# Mutating a nanobody against NADH dehydrogenase 1 alpha subcomplex subunit 5

The target is NADH dehydrogenase [ubiquinone] 1 alpha subcomplex subunit 5, from Boreoeutheria.

Target sequence: MAGLLKKTTGLVGLAVCESPHKRLRILYTKILHVVQQMPKSAAYRKYTEQITNEKLSMVKVESDVKKLEDQLQGGQIEEVILQAENELSWQEK

Starting nanobody, numbered sequentially along the chain: QVKLQESGGGLVQPGGSLRLSCASSVPISSLALMGWYRQAPGKQRELVAGILIGGLIIYADSVKGRFTISRDDAKNTVFLQMNSLTTEDTAVYYCNALEELRGRFIHYWGQGTQVTVSS

In silico complex, binder last:
Amino acid sequence: MAGLLKKTTGLVGLAVCESPHKRLRILYTKILHVVQQMPKSAAYRKYTEQITNEKLSMVKVESDVKKLEDQLQGGQIEEVILQAENELSWQEK
Amino acid sequence: QVKLQESGGGLVQPGGSLRLSCASSVPISSLALMGWYRQAPGKQRELVAGILIGGLIIYADSVKGRFTISRDDAKNTVFLQMNSLTTEDTAVYYCNALEELRGRFIHYWGQGTQVTVSS
């Protein structure tokens, strides 16, 4: 019973990520949209597009959350979501 | 105005490990990206690893699983832990930082540190 309260990594605001694939697709798509407004010569755009496309591709093909976590190498899926949220927040400042 | 100083390079046998450091003259928490590139003789400079300001990390396919990039904001330093080295990893390794100023991005490069993997 105690483990059920920790499914969301203890980050109460992130407990609503019942559909991590859907959330990640939304976040990565938004990140791509923002950086595509930058000059093509900007390195930040290049690397952000590269890593974001790679991660989005994994989200689209890997249906098992645990395997997806291993492929993304960002910790628990909720931590991966937080990293994407932080990047997008910085971009939109 | 951002100055980068690499250290930790050297000669190591195949299978060995090295840890590179890159010290920044400014807070690394203000830099859009910090990363490591390498250039082998006769080859183009290539990305090895990078860490974005929000925490997203990218690795070149050739180093995934063997190299780990990390940062220590208190020390203004980015690290590259290199394990399971092979002769193909022999190169000059360069630290790179990307500063964002009012919508523009400025690259800064270190002087480079030689990594040689040889029997």

All structures and binding effects here are predictions from computer-generated interfaces, not measurements.

## Step 1: G54D and I58F

With G54D and I58F together, predicted affinity is far lower. In the starting binder's CDR2, the Gly54 backbone hydrogen-bonds to the target's Glu87, and Ile58 lies against the target's Gln50 and Ile51. The variant cannot be placed reliably. An aspartate beside Glu87 could be repelled and a phenylalanine could be too bulky, but this step cannot separate the two.

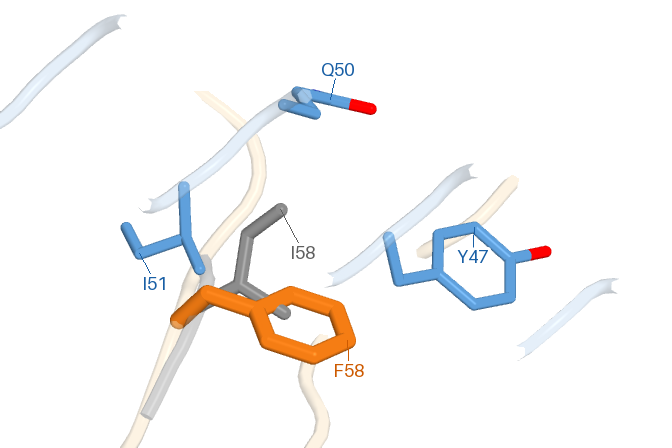
I58F, laid onto the earlier design's pose near Tyr47, Gln50 and Ile51, with the old side chain gray, the new one orange and target residues blue. Each close-up shows one of several predicted models, with close polar atoms joined by dashes; a bond that most other predictions lack is treated as absent in the text.

## Step 2: A32K

A32K, in CDR1, is expected to reduce affinity. The binder's Ala32 sits against the target's Tyr44 and Trp90, and with lysine no dependable binding geometry emerges. A long, charged side chain probably suits these aromatic neighbors less well than a methyl group does.

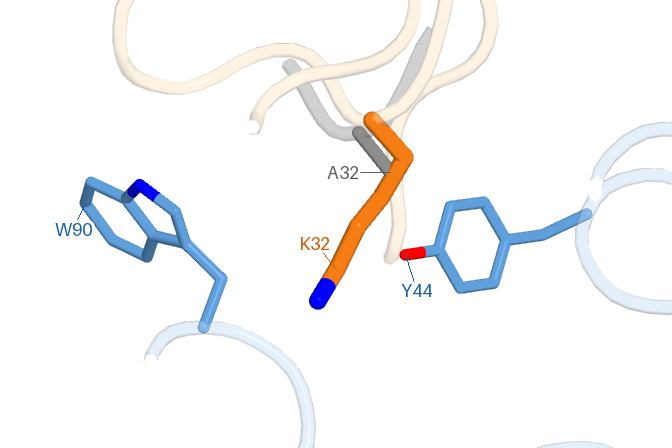
A32K with the target's Tyr44 and Trp90.

## Step 3: L52I

The modelled interaction gets much weaker with L52I. The binder's Leu52, in CDR2, touches the target's Tyr44, Thr48 and Glu87, whereas the variant's position on the target is uncertain. Isoleucine is just as hydrophobic but branches closer to the backbone, so I suspect that shape matters here.

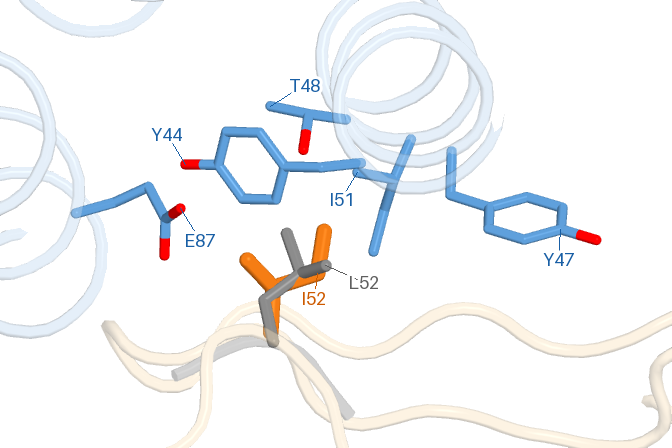
L52I with the target's Tyr44, Tyr47, Thr48, Ile51 and Glu87.

## Step 4: L56F

L56F, also in CDR2, is expected to enhance affinity, and it becomes the running best. Leu56 meets the target's Lys55, Gln83 and Glu87. The phenylalanine keeps these and reaches Tyr28, Ile31, Ile51 and Ala84, so fuller cover of a hydrophobic patch may explain the gain.

Nearby, the binder's Ile58 trades the target's Ile51 for Tyr47, while the binder's Tyr37 stops packing against Tyr47. The binder's Asp61 is also no longer close to the like charge of the target's Glu54, which may help.

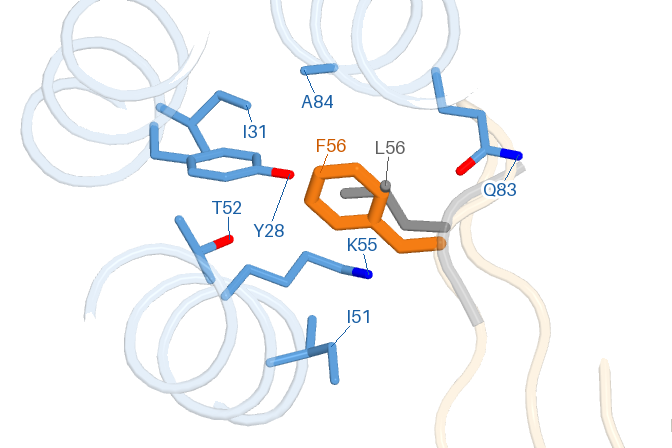
L56F with the target's Tyr28, Ile31, Ile51, Lys55, Gln83 and Ala84.

## Step 5: G54E

Adding G54E to the running best makes predicted affinity far lower. The binder's Gly54 offers a backbone hydrogen bond to the target's Glu87, but the glutamate variant has no trustworthy placement. As in step 1, an acid arrives next to an acid. Repulsion, crowding or the loss of glycine's backbone freedom could each contribute.

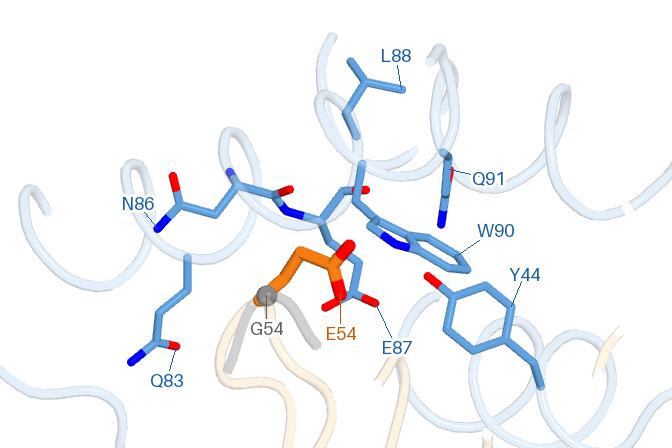
G54E, laid onto the earlier design's pose near the target's Tyr44, Gln83, Asn86, Glu87 and Trp90.

## Step 6: L52I

L52I, now in the Phe56 background, is expected to reduce affinity. This time the complex can be read: the isoleucine keeps the target's Tyr44 and Thr48 and picks up Tyr47, but lets go of Glu87. The binder's Tyr37 also loses its hydrogen bond to Tyr47. Leucine's shape seems better able to span the gap from Tyr44 to Glu87.

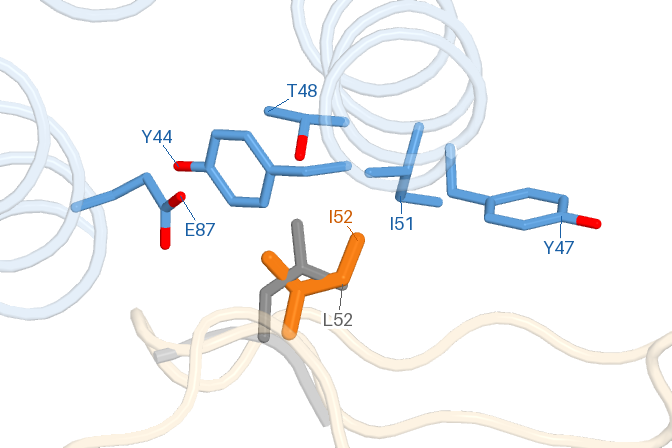
L52I with the target's Tyr44, Tyr47, Thr48, Ile51 and Glu87.

## Step 7: I53V and I57M

With the CDR2 mutations I53V and I57M, the modelled interaction gets stronger, and both are carried forward. Valine rests on the target's Trp90 as isoleucine did, and methionine, like its predecessor, only grazes the target's Ile51. The contacts do not explain the gain, and neither mutation can claim it alone. The hydrogen bond from the binder's Tyr37 to the target's Tyr47 disappears here too, so it appears dispensable.

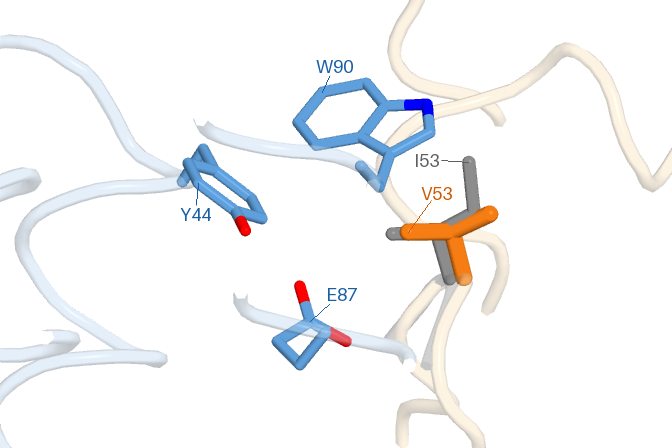
I53V with the target's Tyr44, Glu87 and Trp90.

## Step 8: F56I

Predicted affinity is higher with F56I, which joins the running best. The isoleucine gives up the ring's contacts with the target's Tyr28, Ile31 and Ala84 while holding Ile51, Lys55, Gln83 and Glu87. The breadth of contact in step 4 is therefore not required. Both residues reach Ile51, which the original leucine does not, and isoleucine may simply fit there with less strain.

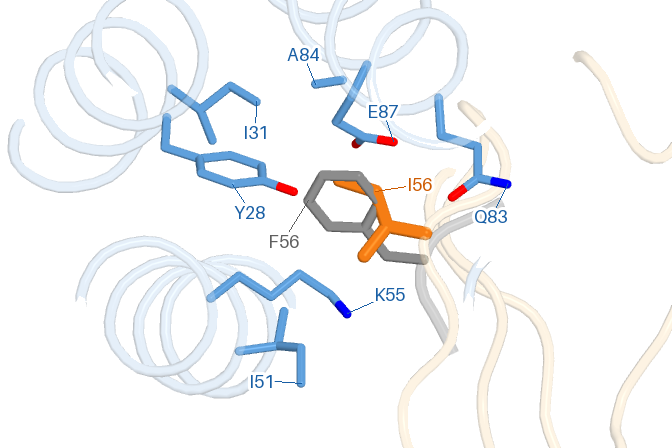
F56I with the target's Tyr28, Ile31, Ile51, Lys55, Gln83, Ala84 and Glu87.

## Step 9: L98Y and F105W

The CDR3 pair L98Y and F105W is expected to reduce affinity sharply. Tyr98 keeps leucine's contacts with the target's Ala43 and Tyr44, Trp105 keeps phenylalanine's with Met38 and Tyr44, and both add Ala42. However, the binder's Glu100 loses its contact with the target's Trp90 and the salt bridge it makes to Lys93 in the running best. The extra bulk may displace the loop, though either mutation could be responsible.

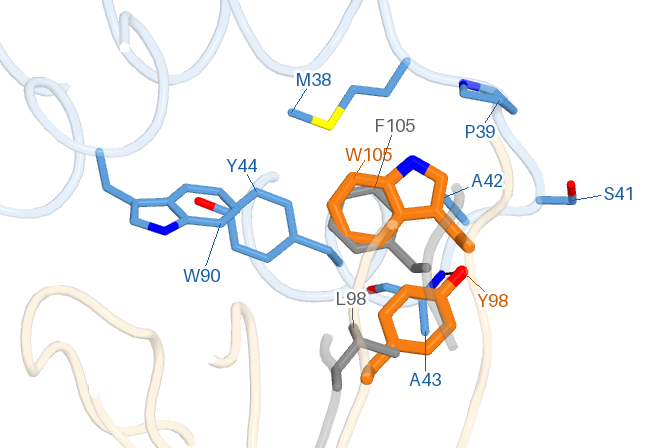
L98Y and F105W with the target's Met38, Ala42, Ala43, Tyr44 and Trp90.

## Step 10: L52M

L52M leaves the modelled interaction much weaker. Methionine touches the same target residues as leucine, Tyr44, Thr48 and Glu87, but the surroundings shift. The binder's Ile56 swaps the target's Ile51 for Ala84, its Met57 backbone hydrogen-bonds to Lys55, and its Tyr59 meets Gln73. Meanwhile its Glu100 parts from Trp90 and Lys93. My reading is that leucine's shape seats the binder in a way the new contacts cannot replace.

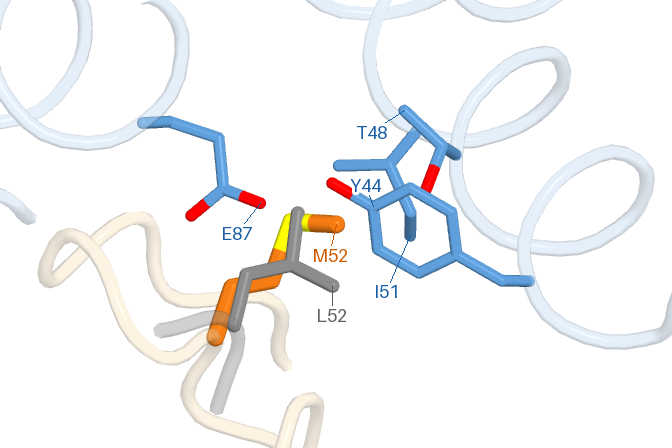
L52M with the target's Tyr44, Thr48, Ile51 and Glu87.

## Step 11: L33F

Predicted affinity is lower with L33F in CDR1. In the running best, Leu33 only brushes the target's Tyr47, and phenylalanine makes real contact with it. But the binder's framework Leu47 loses that same tyrosine, and the salt bridge from the binder's Glu100 to the target's Lys93 breaks. The ring seems to displace an existing partner instead of filling empty space.

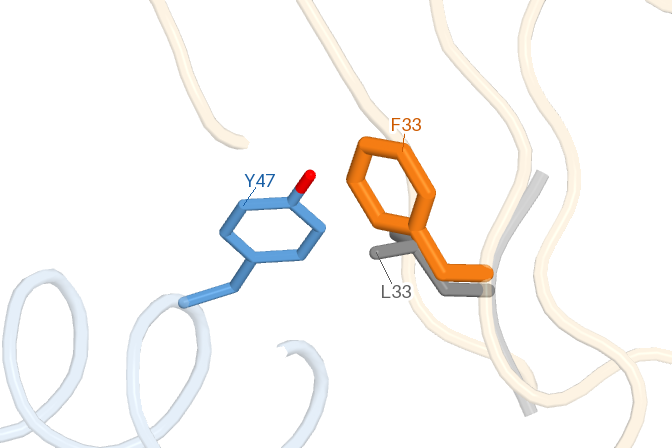
L33F with the target's Tyr47.

## Step 12: G54D

On its own, G54D is expected to reduce affinity greatly. Where the binder's glycine hydrogen-bonds through its backbone to the target's Glu87, aspartate leaves the complex without a credible arrangement. This mutation could thus account for step 1 by itself, leaving the effect of I58F unknown. Only acids have replaced this glycine, so charge and size remain entangled.

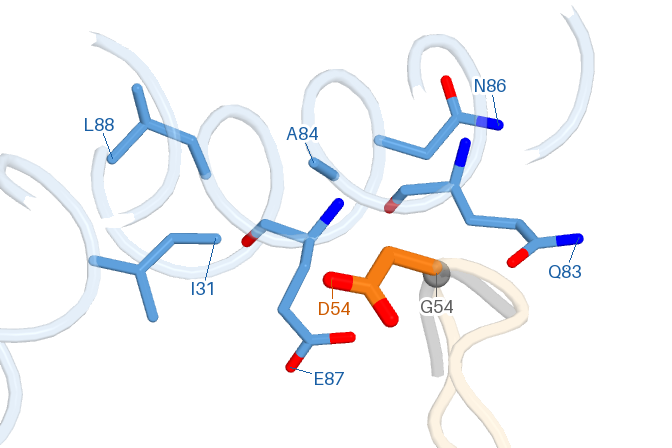
G54D, laid onto the earlier design's pose near the target's Ile31, Gln83, Ala84, Asn86, Glu87 and Leu88.

## Step 13: A32T

The modelled interaction gets far weaker with A32T. Threonine still touches the target's Tyr44 and Trp90, yet the binder's Ile56, Glu100 and Phe105 lose the target's Ile51, Lys93 and Met38, respectively. Taken with the lysine result, this suggests a snug, nonpolar site where a larger, more polar side chain disturbs the wider interface.

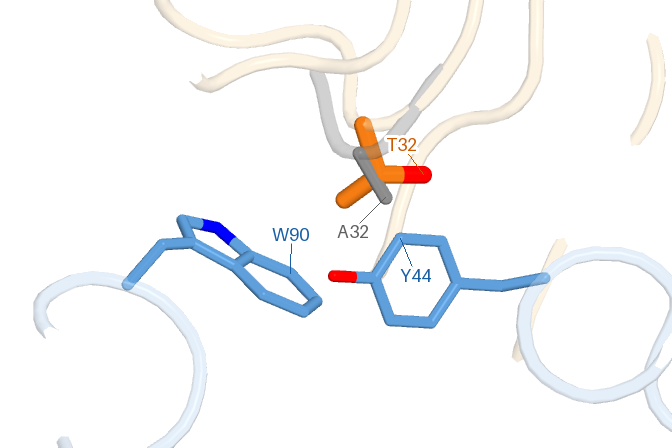
A32T with the target's Tyr44 and Trp90.

## Step 14: V53T

V53T makes predicted affinity much lower. Like the valine in the running best, threonine lies against the target's Trp90 and hydrogen-bonds to Glu87 through its backbone. Elsewhere the binder's Ala32, Ile56 and Phe105 slip off the target's Tyr44, Ile51 and Met38, respectively. Threonine is nearly valine's shape, so the likely cost is a hydroxyl where isoleucine and valine both present hydrocarbon to the tryptophan.

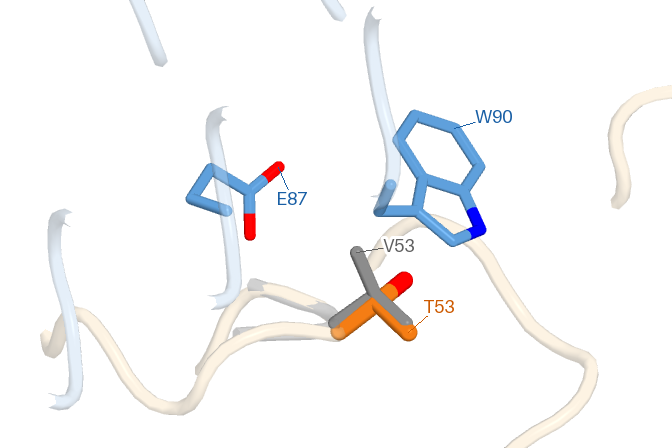
V53T with the target's Glu87 and Trp90.

## Step 15: G55V

A large drop in affinity is expected from G55V. The binder's Gly55, in CDR2, lies at the fringe of the target's Gln83 and Glu87, and valine retains only a faint touch on Gln83. So small a change in contacts hardly explains the result. The loop may need a backbone conformation that glycine adopts easily and valine resists.

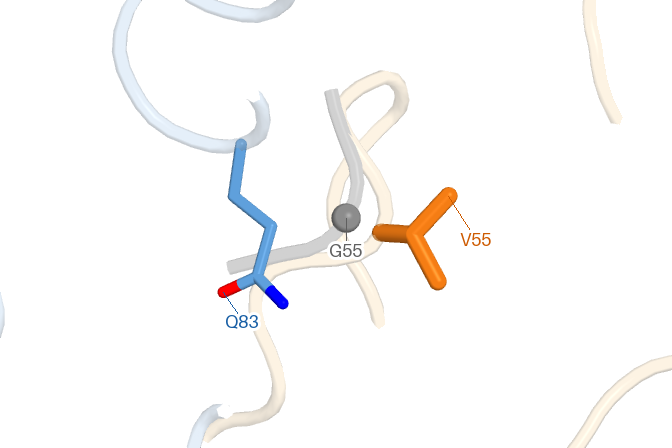
G55V with the target's Gln83.

## Step 16: L52H

With L52H, predicted affinity is far lower. The binder's leucine sits among the target's Tyr44, Thr48 and Glu87, and the histidine variant cannot be positioned with any certainty. A flat, polar ring probably matches this site poorly. Since isoleucine and methionine also fall short, hydrophobicity alone does not seem sufficient.

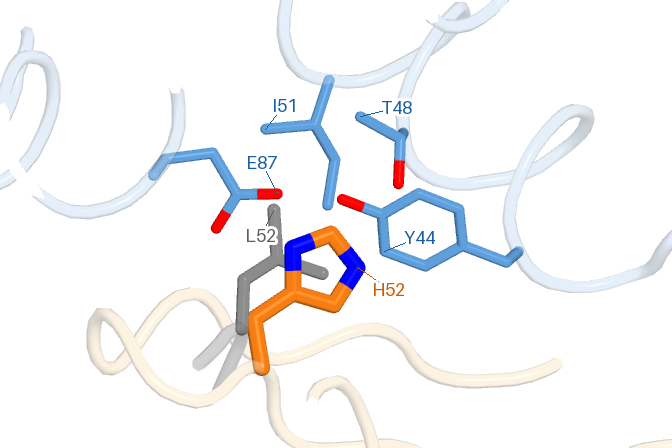
L52H with the target's Tyr44, Thr48, Ile51 and Glu87.

## The final design and what the target wants

The overall best is the design from step 8, which differs from the start by I53V, L56I and I57M. Its predicted affinity is far higher than the starting nanobody's, and its interface is modelled with confidence.

Final sequence: QVKLQESGGGLVQPGGSLRLSCASSVPISSLALMGWYRQAPGKQRELVAGILVGGIMIYADSVKGRFTISRDDAKNTVFLQMNSLTTEDTAVYYCNALEELRGRFIHYWGQGTQVTVSS

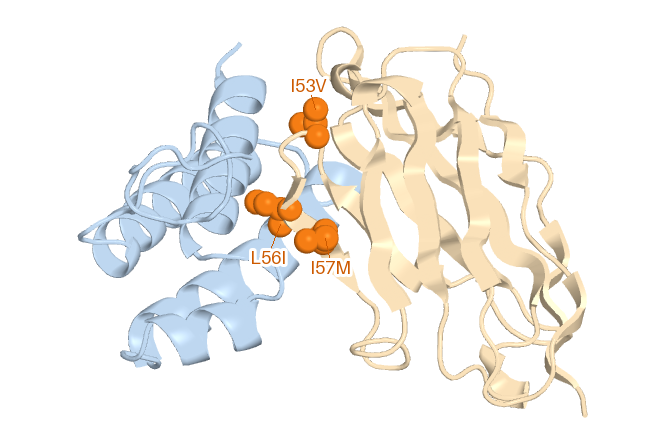
The final complex, with the target pale blue, the binder pale orange and side chains that differ from the start as orange spheres.

The predictions favor a binder whose CDR2 fits closely against the target's helices. That means leucine at position 52 against Tyr44, Thr48 and Glu87, and a nonpolar residue such as valine at 53 against Trp90. Position 56 prefers a hydrophobic side chain that reaches Ile51, with isoleucine the best of those tried. Glycine is favored at 54 and 55, and the backbones of 53 and 54 hydrogen-bond to the target's Glu87.

Around this core, the binder's small Ala32 meets the target's Tyr44 and Trp90, and its Leu98 and Phe105 cover Met38, Ala43 and Tyr44. Its Leu47 and Ile58 rest against the target's Tyr47. Salt bridges join the binder's Lys64 and Glu100 to the target's Glu54 and Lys93, respectively, though neither is tested directly.

The predictions argue against acids at binder position 54, valine at 55, polar side chains at 32 and 53, and replacing Leu52 even conservatively. They also disfavor phenylalanine at 33 and enlarging 98 and 105 together. On this target, a new contact seems worth little if it unseats the ones already in place.